User: The target is the flagellar biosynthesis regulator FlaF from Devosia, possibly just one domain of it: MLLVKAAMGIQRVRDQWPVSFGELRVALTFNRKLWTVFMGSSVRDDNTLPAAVRQNVANLGIFILNETREILLEPTAPAKLDVLININRQLAAGLRGS

The starting binder is a nanobody: QVQLVESGGGLVQAGGSLRLSCTASGYGSIFKNLAWYRQAPGKERELVAAISLGRSTKYADSVKGRFTISRDNTKNTVSLQMDSLKPEDTAVYYCNAKRFLLRPGEETDFWGQGTQVTVSS

Folding the sequences together gives this model.
């Protein structure tokens, strides 16, 4: 649910481009906070997901945080938002289909 | 359905350069690793170079310093710049893509059909 909500917020910014920096930052910050929680959860021993899946979630989280930082430093390539949207949607689908 | 399409192969003289390109078509998948492998006649397929989503790279010892792998995540494209080519680099070059395993049993490993690189003396 929250992964899809975050993707929808970024999708809105992508669809309405160009947008204000504030609008971009709000959408990306919501997603960044969500992934910070997912990364923390993915390394806990009480997580029921297989270890390989948990490692993949942690690696995706690192990419999300780094890419978000780069986009906010130089917000000139709206196509980079598509990568973030796709990651959220793929993870959401993967968690539902296990 | 993921399909990988290679381009850029051909015939080049020793010391020359080529740039291989591979684009993943179909659904907008996110790939954990993109790689180039090669297979020379009579030899087993070997890893040439790999690049992670975060752009961490790995190279075979035989190509370090001469080949450079890069990726464009917005186009799902991986490229291999091959400089200072040697006859020993002659092979069919294969694009490989691995997506994240998020559901057990899902296919995660995809291969292109290959592109010929021939380096003449």
């Amino acid at each position: 649910m929250l992964l899809v909500k975050a993707a929808m917020g970024i999708q809105r910014v992508r669809d309405q481009w160009p947008v204000s920096f504030g609008e971009l930052r709000v959408a990306l910050t919501f997603n960044r906070k969500l992934w910070t929680v997912f990364m923390g959860s993915s390394v806990r021993d009480d997580n029921t997901l297989p270890a390989a899946v948990r490692q993949n979630v942690a690696n995706l989280g690192i990419f999300i945080l780094n890419e978000t930082r780069e986009i906010l430093l130089e917000p000139t390539a709206p196509a980079k938002l598509d990568v973030l949207i796709n990651i959220n949607r793929q993870l959401a689908a993967g968690l539902r289909g296990s | 359905q993921v399909q990988l399409v290679e381009s850029g192969g051909g015939l080049v003289q020793a010391g020359g350069s080529l740039r291989l390109s591979c684009t993943a078509s179909g659904y907008g998948s996110i790939f954990k690793n993109l790689a180039w492998y090669r297979q020379a006649p009579g030899k087993e397929r070997e890893l040439v170079a790999a690049i992670s989503l975060g752009r961490s790279t790995k190279y075979a010892d035989s190509v370090k310093g001469r080949f450079t792998i890069s990726r464009d995540n917005t186009k799902n494209t991986v490229s291999l710049q091959m400089d200072s080519l040697k006859p020993e680099d002659t092979a069919v070059y294969y694009c490989n893509a691995k997506r994240f395993l998020l559901r057990p049993g899902e296919e995660t490993d995809f291969w292109g059909q290959g592109t010929q690189v021939t380096v003449s003396s």

How does it sit?

Reply: It lies against a helical surface. All structures and binding effects here are predictions from computer-modelled interfaces, with nothing measured. Numbering runs sequentially along each chain, without an antibody scheme.

In the binder's CDR3, F100 rests against target N56 and L60, the L101 backbone hydrogen-bonds to N56, L102 meets Q90 and L91, and R103 meets G94. In CDR1, the G28 backbone bonds to target Q90, while I30 lies against N86, I87 and Q90. CDR2's L53 touches target F63, and framework T74 touches A79 and K80. Each mutant is compared with the parent sequence, meaning the best design so far.

User: Binder L101 bonds through its backbone to target N56. What does L101->I do?

Reply: The mutant scores about level with the parent sequence, which stays. I101 keeps the bond, as one might expect when the main chain makes the contact.

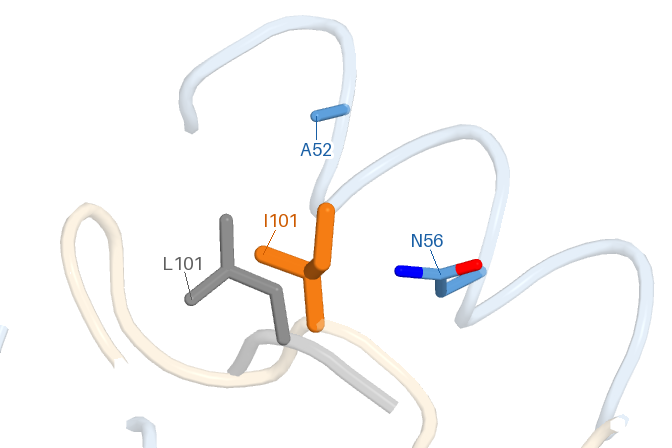
L101->I near target A52 and N56, with the old side chain gray, the new one orange and target residues blue. The close-ups each come from a single predicted structure, whose polar contacts are dashed; the discussion ignores those that don't recur across predictions.

User: L53 in CDR2 leans on target F63. What about L53->V?

Reply: The modelled interface deteriorates, and the edit is dropped. The binder has no reliable placement. Valine is shorter and branches nearer the backbone, so it may fail to reach the F63 ring.

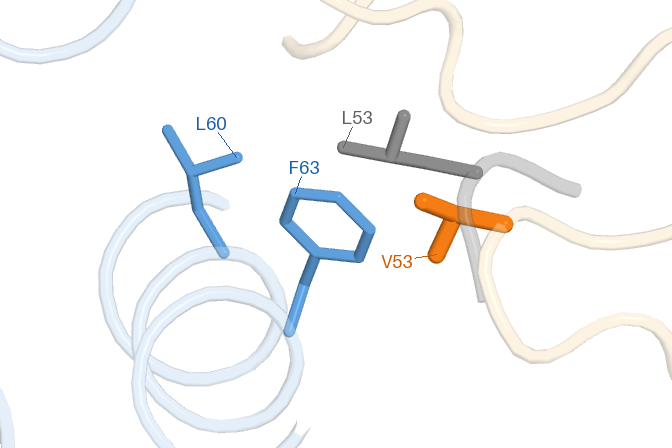
L53->V beside target L60 and F63.

User: And L53->S with F100->V, changing the residues that meet target F63 and target N56 and L60, respectively?

Reply: That pair comes out far behind in the prediction, with no trustworthy pose. Both edits remove hydrophobic bulk, a plausible cause, but their shares cannot be separated.

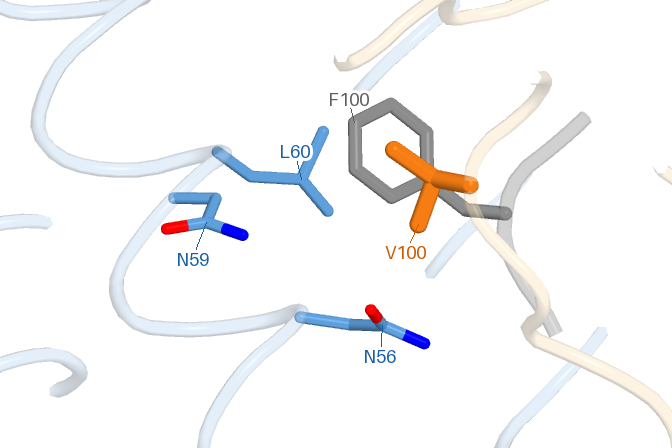
F100->V with target N56, N59 and L60.

User: Binder L102 touches target Q90 and L91. How does L102->Q fare?

Reply: The prediction hardly moves, so leucine stays. Q102 only grazes target S98. Binder G28 and L101 lose their backbone bonds, while I30 gains one to target Q90 and binder N73 meets V83. The shifted contacts may offset the losses.

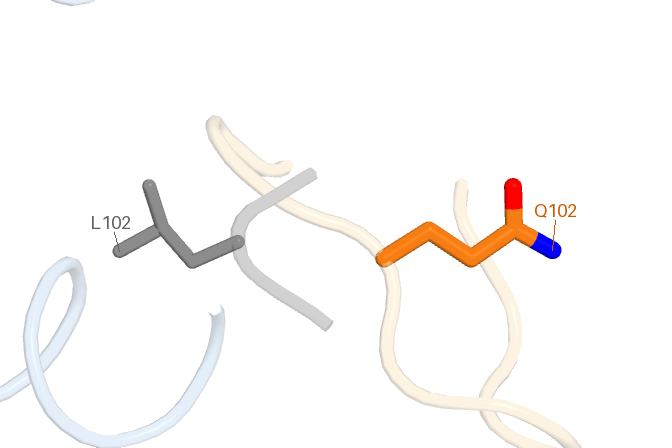
L102->Q, with the old binder laid onto the new pose and no target residue close enough to draw.

User: What if that same leucine, against Q90 and L91, changes by L102->W?

Reply: The modelled interface improves, and this mutant becomes the parent sequence. W102 spreads across target V53, N56, L60, L91 and G94. Its broad indole ring probably covers a largely hydrophobic patch that leucine only partly reaches.

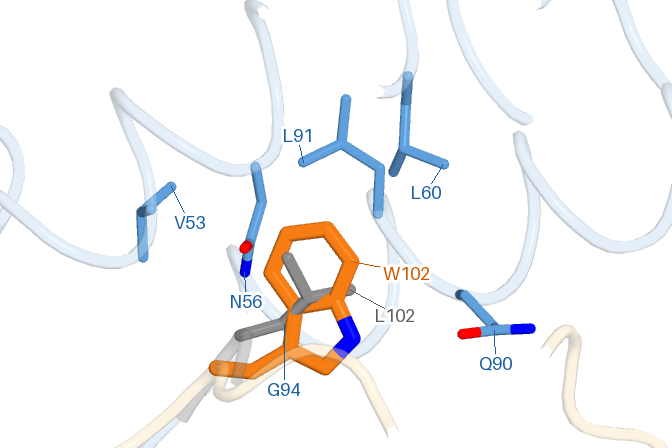
L102->W among target V53, N56, L60, Q90, L91 and G94.

User: F100 still lies against target N56 and L60. What does F100->V do alone?

Reply: By the model, it is far less likely to bind, and it is discarded. No dependable pose emerges. This edit is damaging by itself, perhaps because valine cannot replace the ring's wide, flat contact surface.

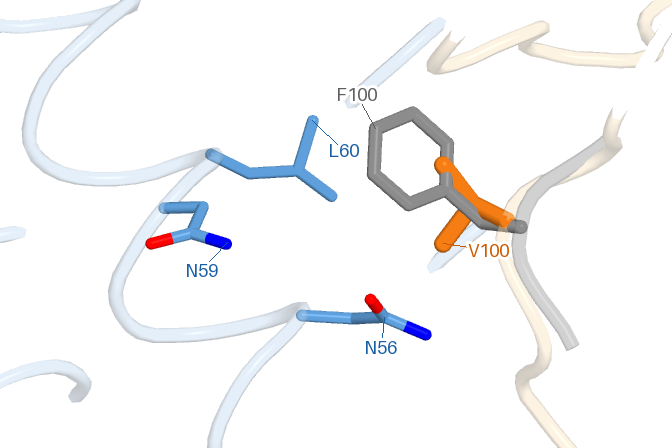
F100->V near target N56, N59 and L60.

User: G54 in CDR2 has no steady contact with the target. What happens with G54->D?

Reply: It scores much like the parent sequence, so glycine remains. D54 finds no lasting partner either. In CDR1, Y27 and S29 gain hydrogen bonds to target Q90, and I30 trades N86 for F63, without a net predicted benefit.

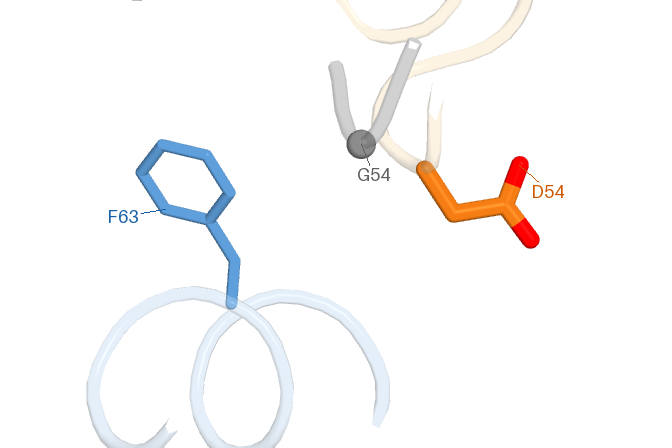
G54->D near target F63.

User: In the parent sequence, G28 just brushes target N86 and Q90, and F100 meets N56 and L60. What about G28->Q with F100->Y?

Reply: This mutant comes out ahead in the prediction, and both edits carry forward. Q28 skims target N86, while Y100 keeps the contacts with N56 and L60. Tyrosine preserves the ring and adds a hydroxyl, but these similar contacts do not explain the gain, and neither edit can take the credit alone.

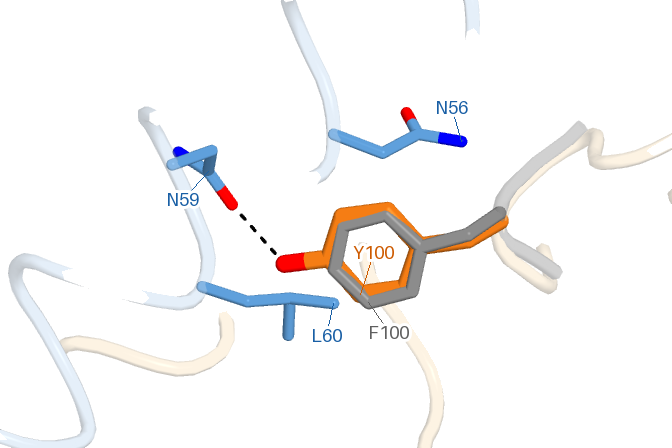
F100->Y with target N56, N59 and L60.

User: Binder I30 now rests against target I87. How does I30->M compare?

Reply: It scores below the parent sequence, so isoleucine stays. M30 touches target V83 as well as I87, so the contacts offer no clear explanation. Ordering methionine's flexible chain may cost more than the extra reach returns.

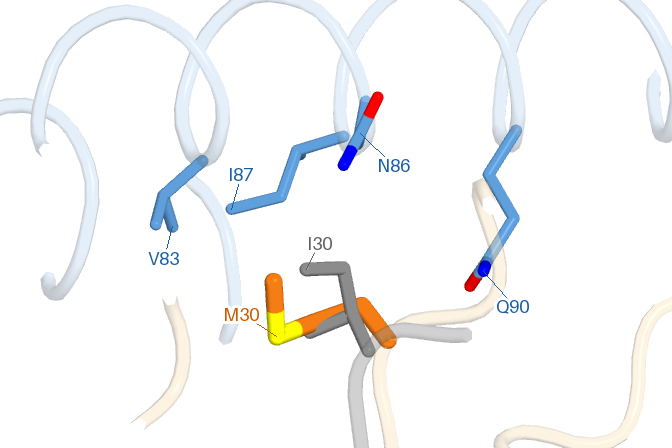
I30->M near target V83, N86, I87 and Q90.

User: Y100 meets target N56 and L60, and W102 covers V53, N56, L60 and L91. What about Y100->L with W102->S?

Reply: The modelled interface deteriorates sharply, and the pair is set aside. The model cannot place the binder with confidence. Losing both rings probably strips much of the cover from target L60, though neither edit is isolated.

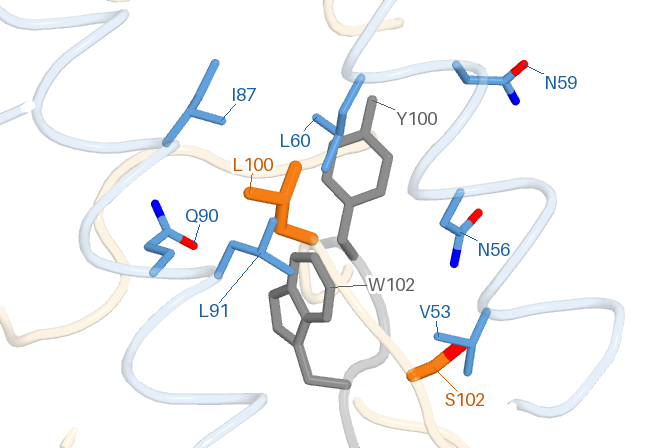
Y100->L and W102->S with target residues including V53, N56, L60 and L91.

User: And Y100->R alone, at that contact with N56 and L60?

Reply: The mutant falls far behind in the prediction, with its pose uncertain. Arginine is large, but a flexible, charged chain is probably a poor substitute for a ring beside the hydrophobic L60. Tyrosine stays.

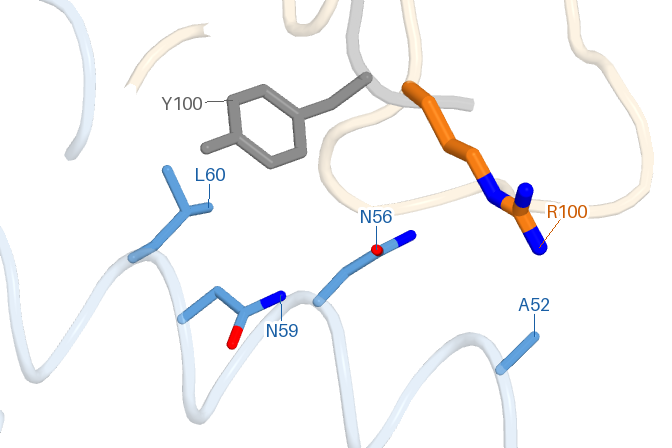
Y100->R near target A52, N56, N59 and L60.

User: What does W102->F do, where tryptophan spans target V53, N56, L60 and L91?

Reply: It is less likely to bind, by the model, so tryptophan remains. F102 touches target L60, Q90 and L91 but loses V53 and N56, while binder Q28 gains a backbone bond to Q90. The smaller ring apparently cannot span the whole patch.

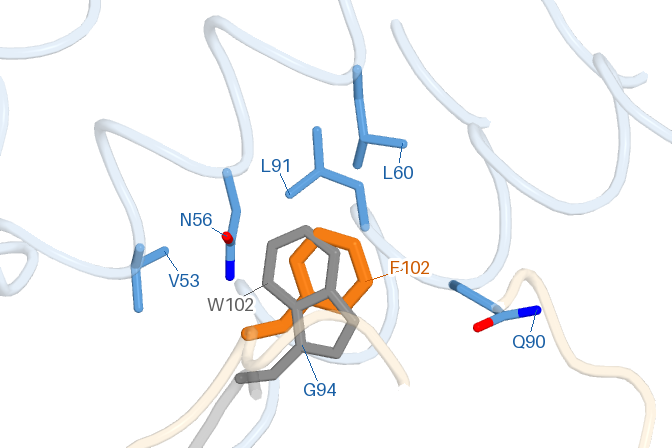
W102->F among target V53, N56, L60, Q90, L91 and G94.

User: Q28 lightly touches target N86, and L101 has its backbone bond to N56. How do Q28->G and L101->P fare together?

Reply: They score below the parent sequence and are not kept. The G28 backbone bonds to target Q90 and P101 retains the bond to N56, but binder R103 loses a contact with target G97. Either edit could be responsible, since both alter loop flexibility.

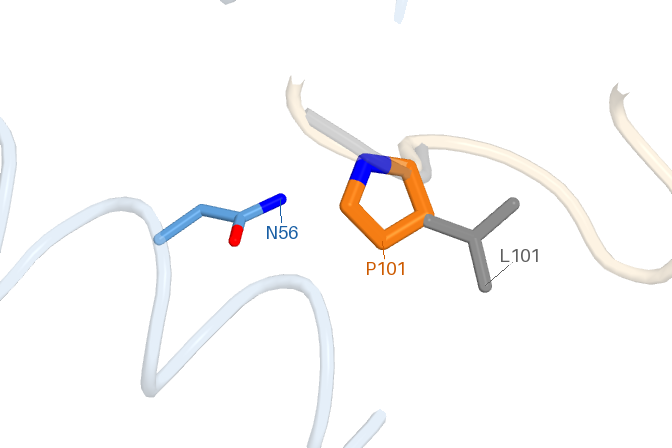
L101->P beside target N56.

User: What about L101->V, at the same backbone contact with N56?

Reply: The modelled interface is essentially unchanged, and leucine stays. V101 maintains the bond. Like isoleucine, it suggests that the exact aliphatic side chain matters little here.

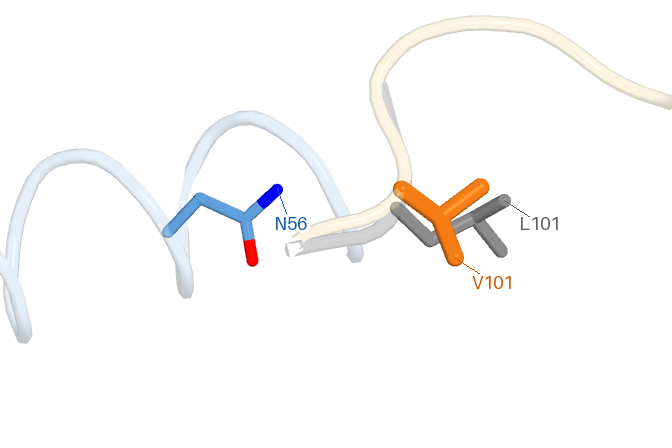
L101->V beside target N56.

User: Suppose L53->F joins L101->I, changing the residues that contact target F63 and N56, respectively?

Reply: The mutant scores far below the parent sequence, and no convincing pose is found. L101->I was neutral in an earlier background, so suspicion falls on F53, whose rigid ring may not fit where leucine does. That remains an inference without the single edit.

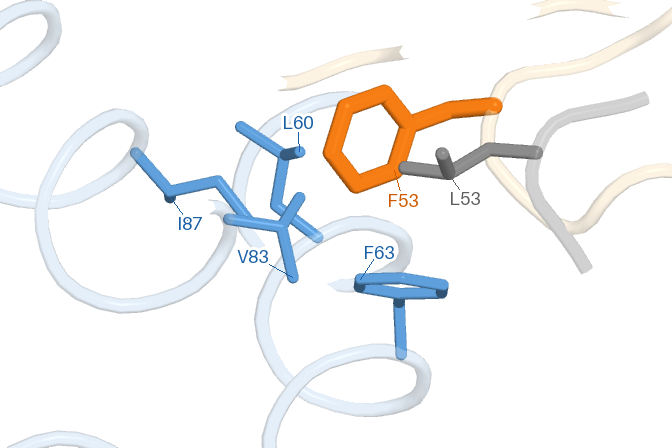
L53->F near target L60, F63, V83 and I87.

User: And L53->W with W102->S, replacing the leucine against target F63 and the ring over V53, N56, L60 and L91?

Reply: The model rates this one far less likely to bind, so both are dropped. Its placement is unresolved. Crowding at binder position 53, lost coverage at 102, or both could be the cause.

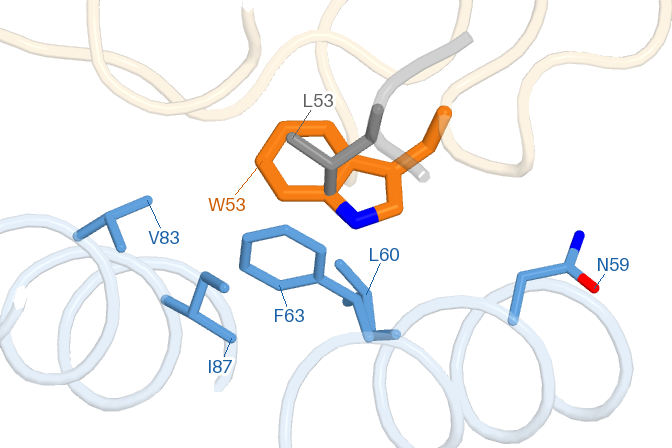
L53->W near target N59, L60, F63, V83 and I87.

User: Y100 lies along target N56 and L60. What does Y100->H give?

Reply: The modelled interface deteriorates greatly, leaving no reliable pose, and tyrosine is retained. Histidine is aromatic but smaller and more polar. Together with the valine and arginine results, this suggests a need for a larger, more hydrophobic ring.

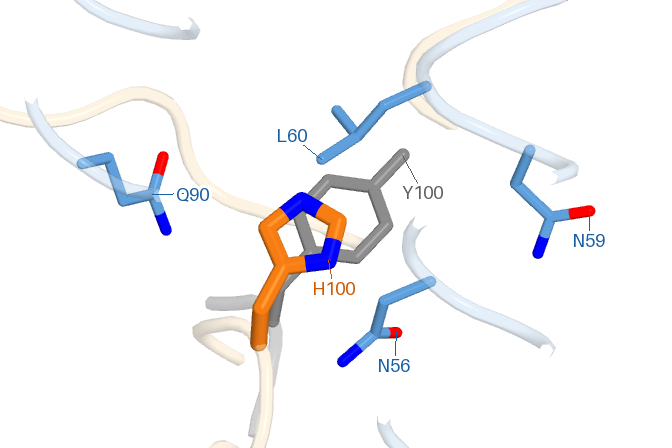
Y100->H near target N56, N59, L60 and Q90.

User: How does L101->P do alone, given leucine's backbone bond to target N56?

Reply: It comes out behind in the prediction and is discarded. The bond persists, so the contacts do not explain the decline. Proline restricts the backbone and may strain the loop between Y100 and W102. It could also account for the decline seen alongside Q28->G.

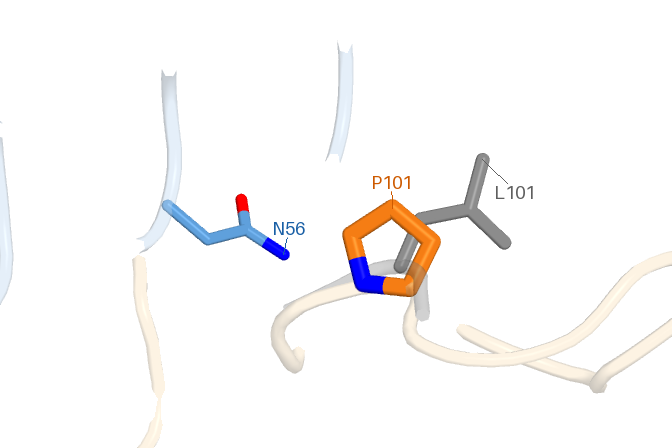
L101->P next to target N56.

User: Binder G54 has no stable partner on the target. What about G54->N?

Reply: This mutant scores above the parent sequence and replaces it. N54 settles against target F63, although binder R103 loses its contact with G97. A neutral amide may lie against an aromatic ring more readily than aspartate's charged group, which would fit G54->D making no steady contact.

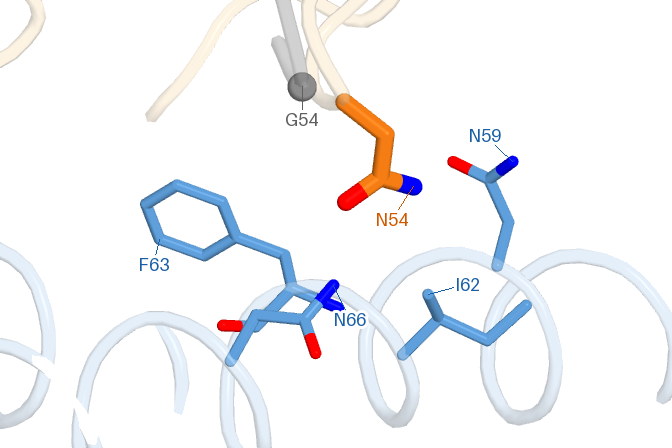
G54->N near target N59, I62, F63 and N66.

User: Which design is best overall, and what does this target want?

Reply: The best is that last mutant, carrying G28->Q, G54->N, F100->Y and L102->W: QVQLVESGGGLVQAGGSLRLSCTASGYQSIFKNLAWYRQAPGKERELVAAISLNRSTKYADSVKGRFTISRDNTKNTVSLQMDSLKPEDTAVYYCNAKRYLWRPGEETDFWGQGTQVTVSS

It comes out far ahead of the start in the prediction, though its modelled interface is only moderately confident and real binding is unknown.

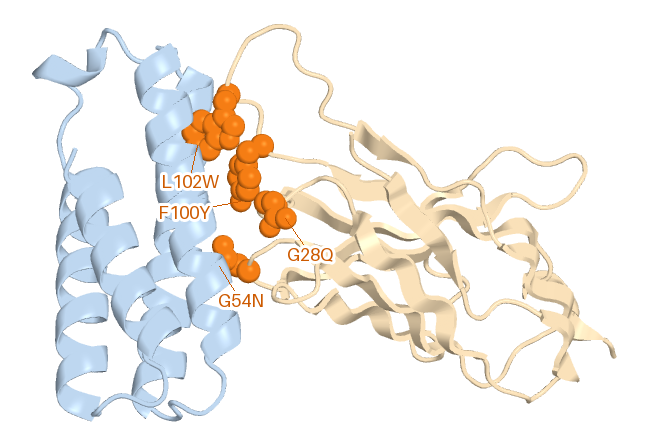
The whole final complex, with the target pale blue, the binder pale orange and side chains that differ from the start as orange spheres.

The predictions favor a pair of large aromatic residues in CDR3. Binder position 100 suits tyrosine or phenylalanine against target N56 and L60, and in the final model Y100 also touches and hydrogen-bonds to N59. Position 102 does best with tryptophan, spanning target V53, N56, L60, Q90, L91 and G94. Between them, position 101 offers its backbone to N56 and accepts leucine, isoleucine or valine.

At target F63, the predictions favor leucine at binder position 53 with asparagine beside it at 54. In CDR1, they prefer isoleucine to methionine at 30, against target I87. The final model also has binder Y27 and S29 hydrogen-bonding to target Q90, the Q28 backbone bonding to N86, and T74 against A79 and K80, though the separate value of these contacts is untested.

The predictions argue against valine, arginine or histidine at 100, proline at 101, a smaller ring at 102 and valine at 53. Serine or bulky rings at 53, leucine at 100 and serine at 102 also look unfavorable, but that evidence comes only from paired edits.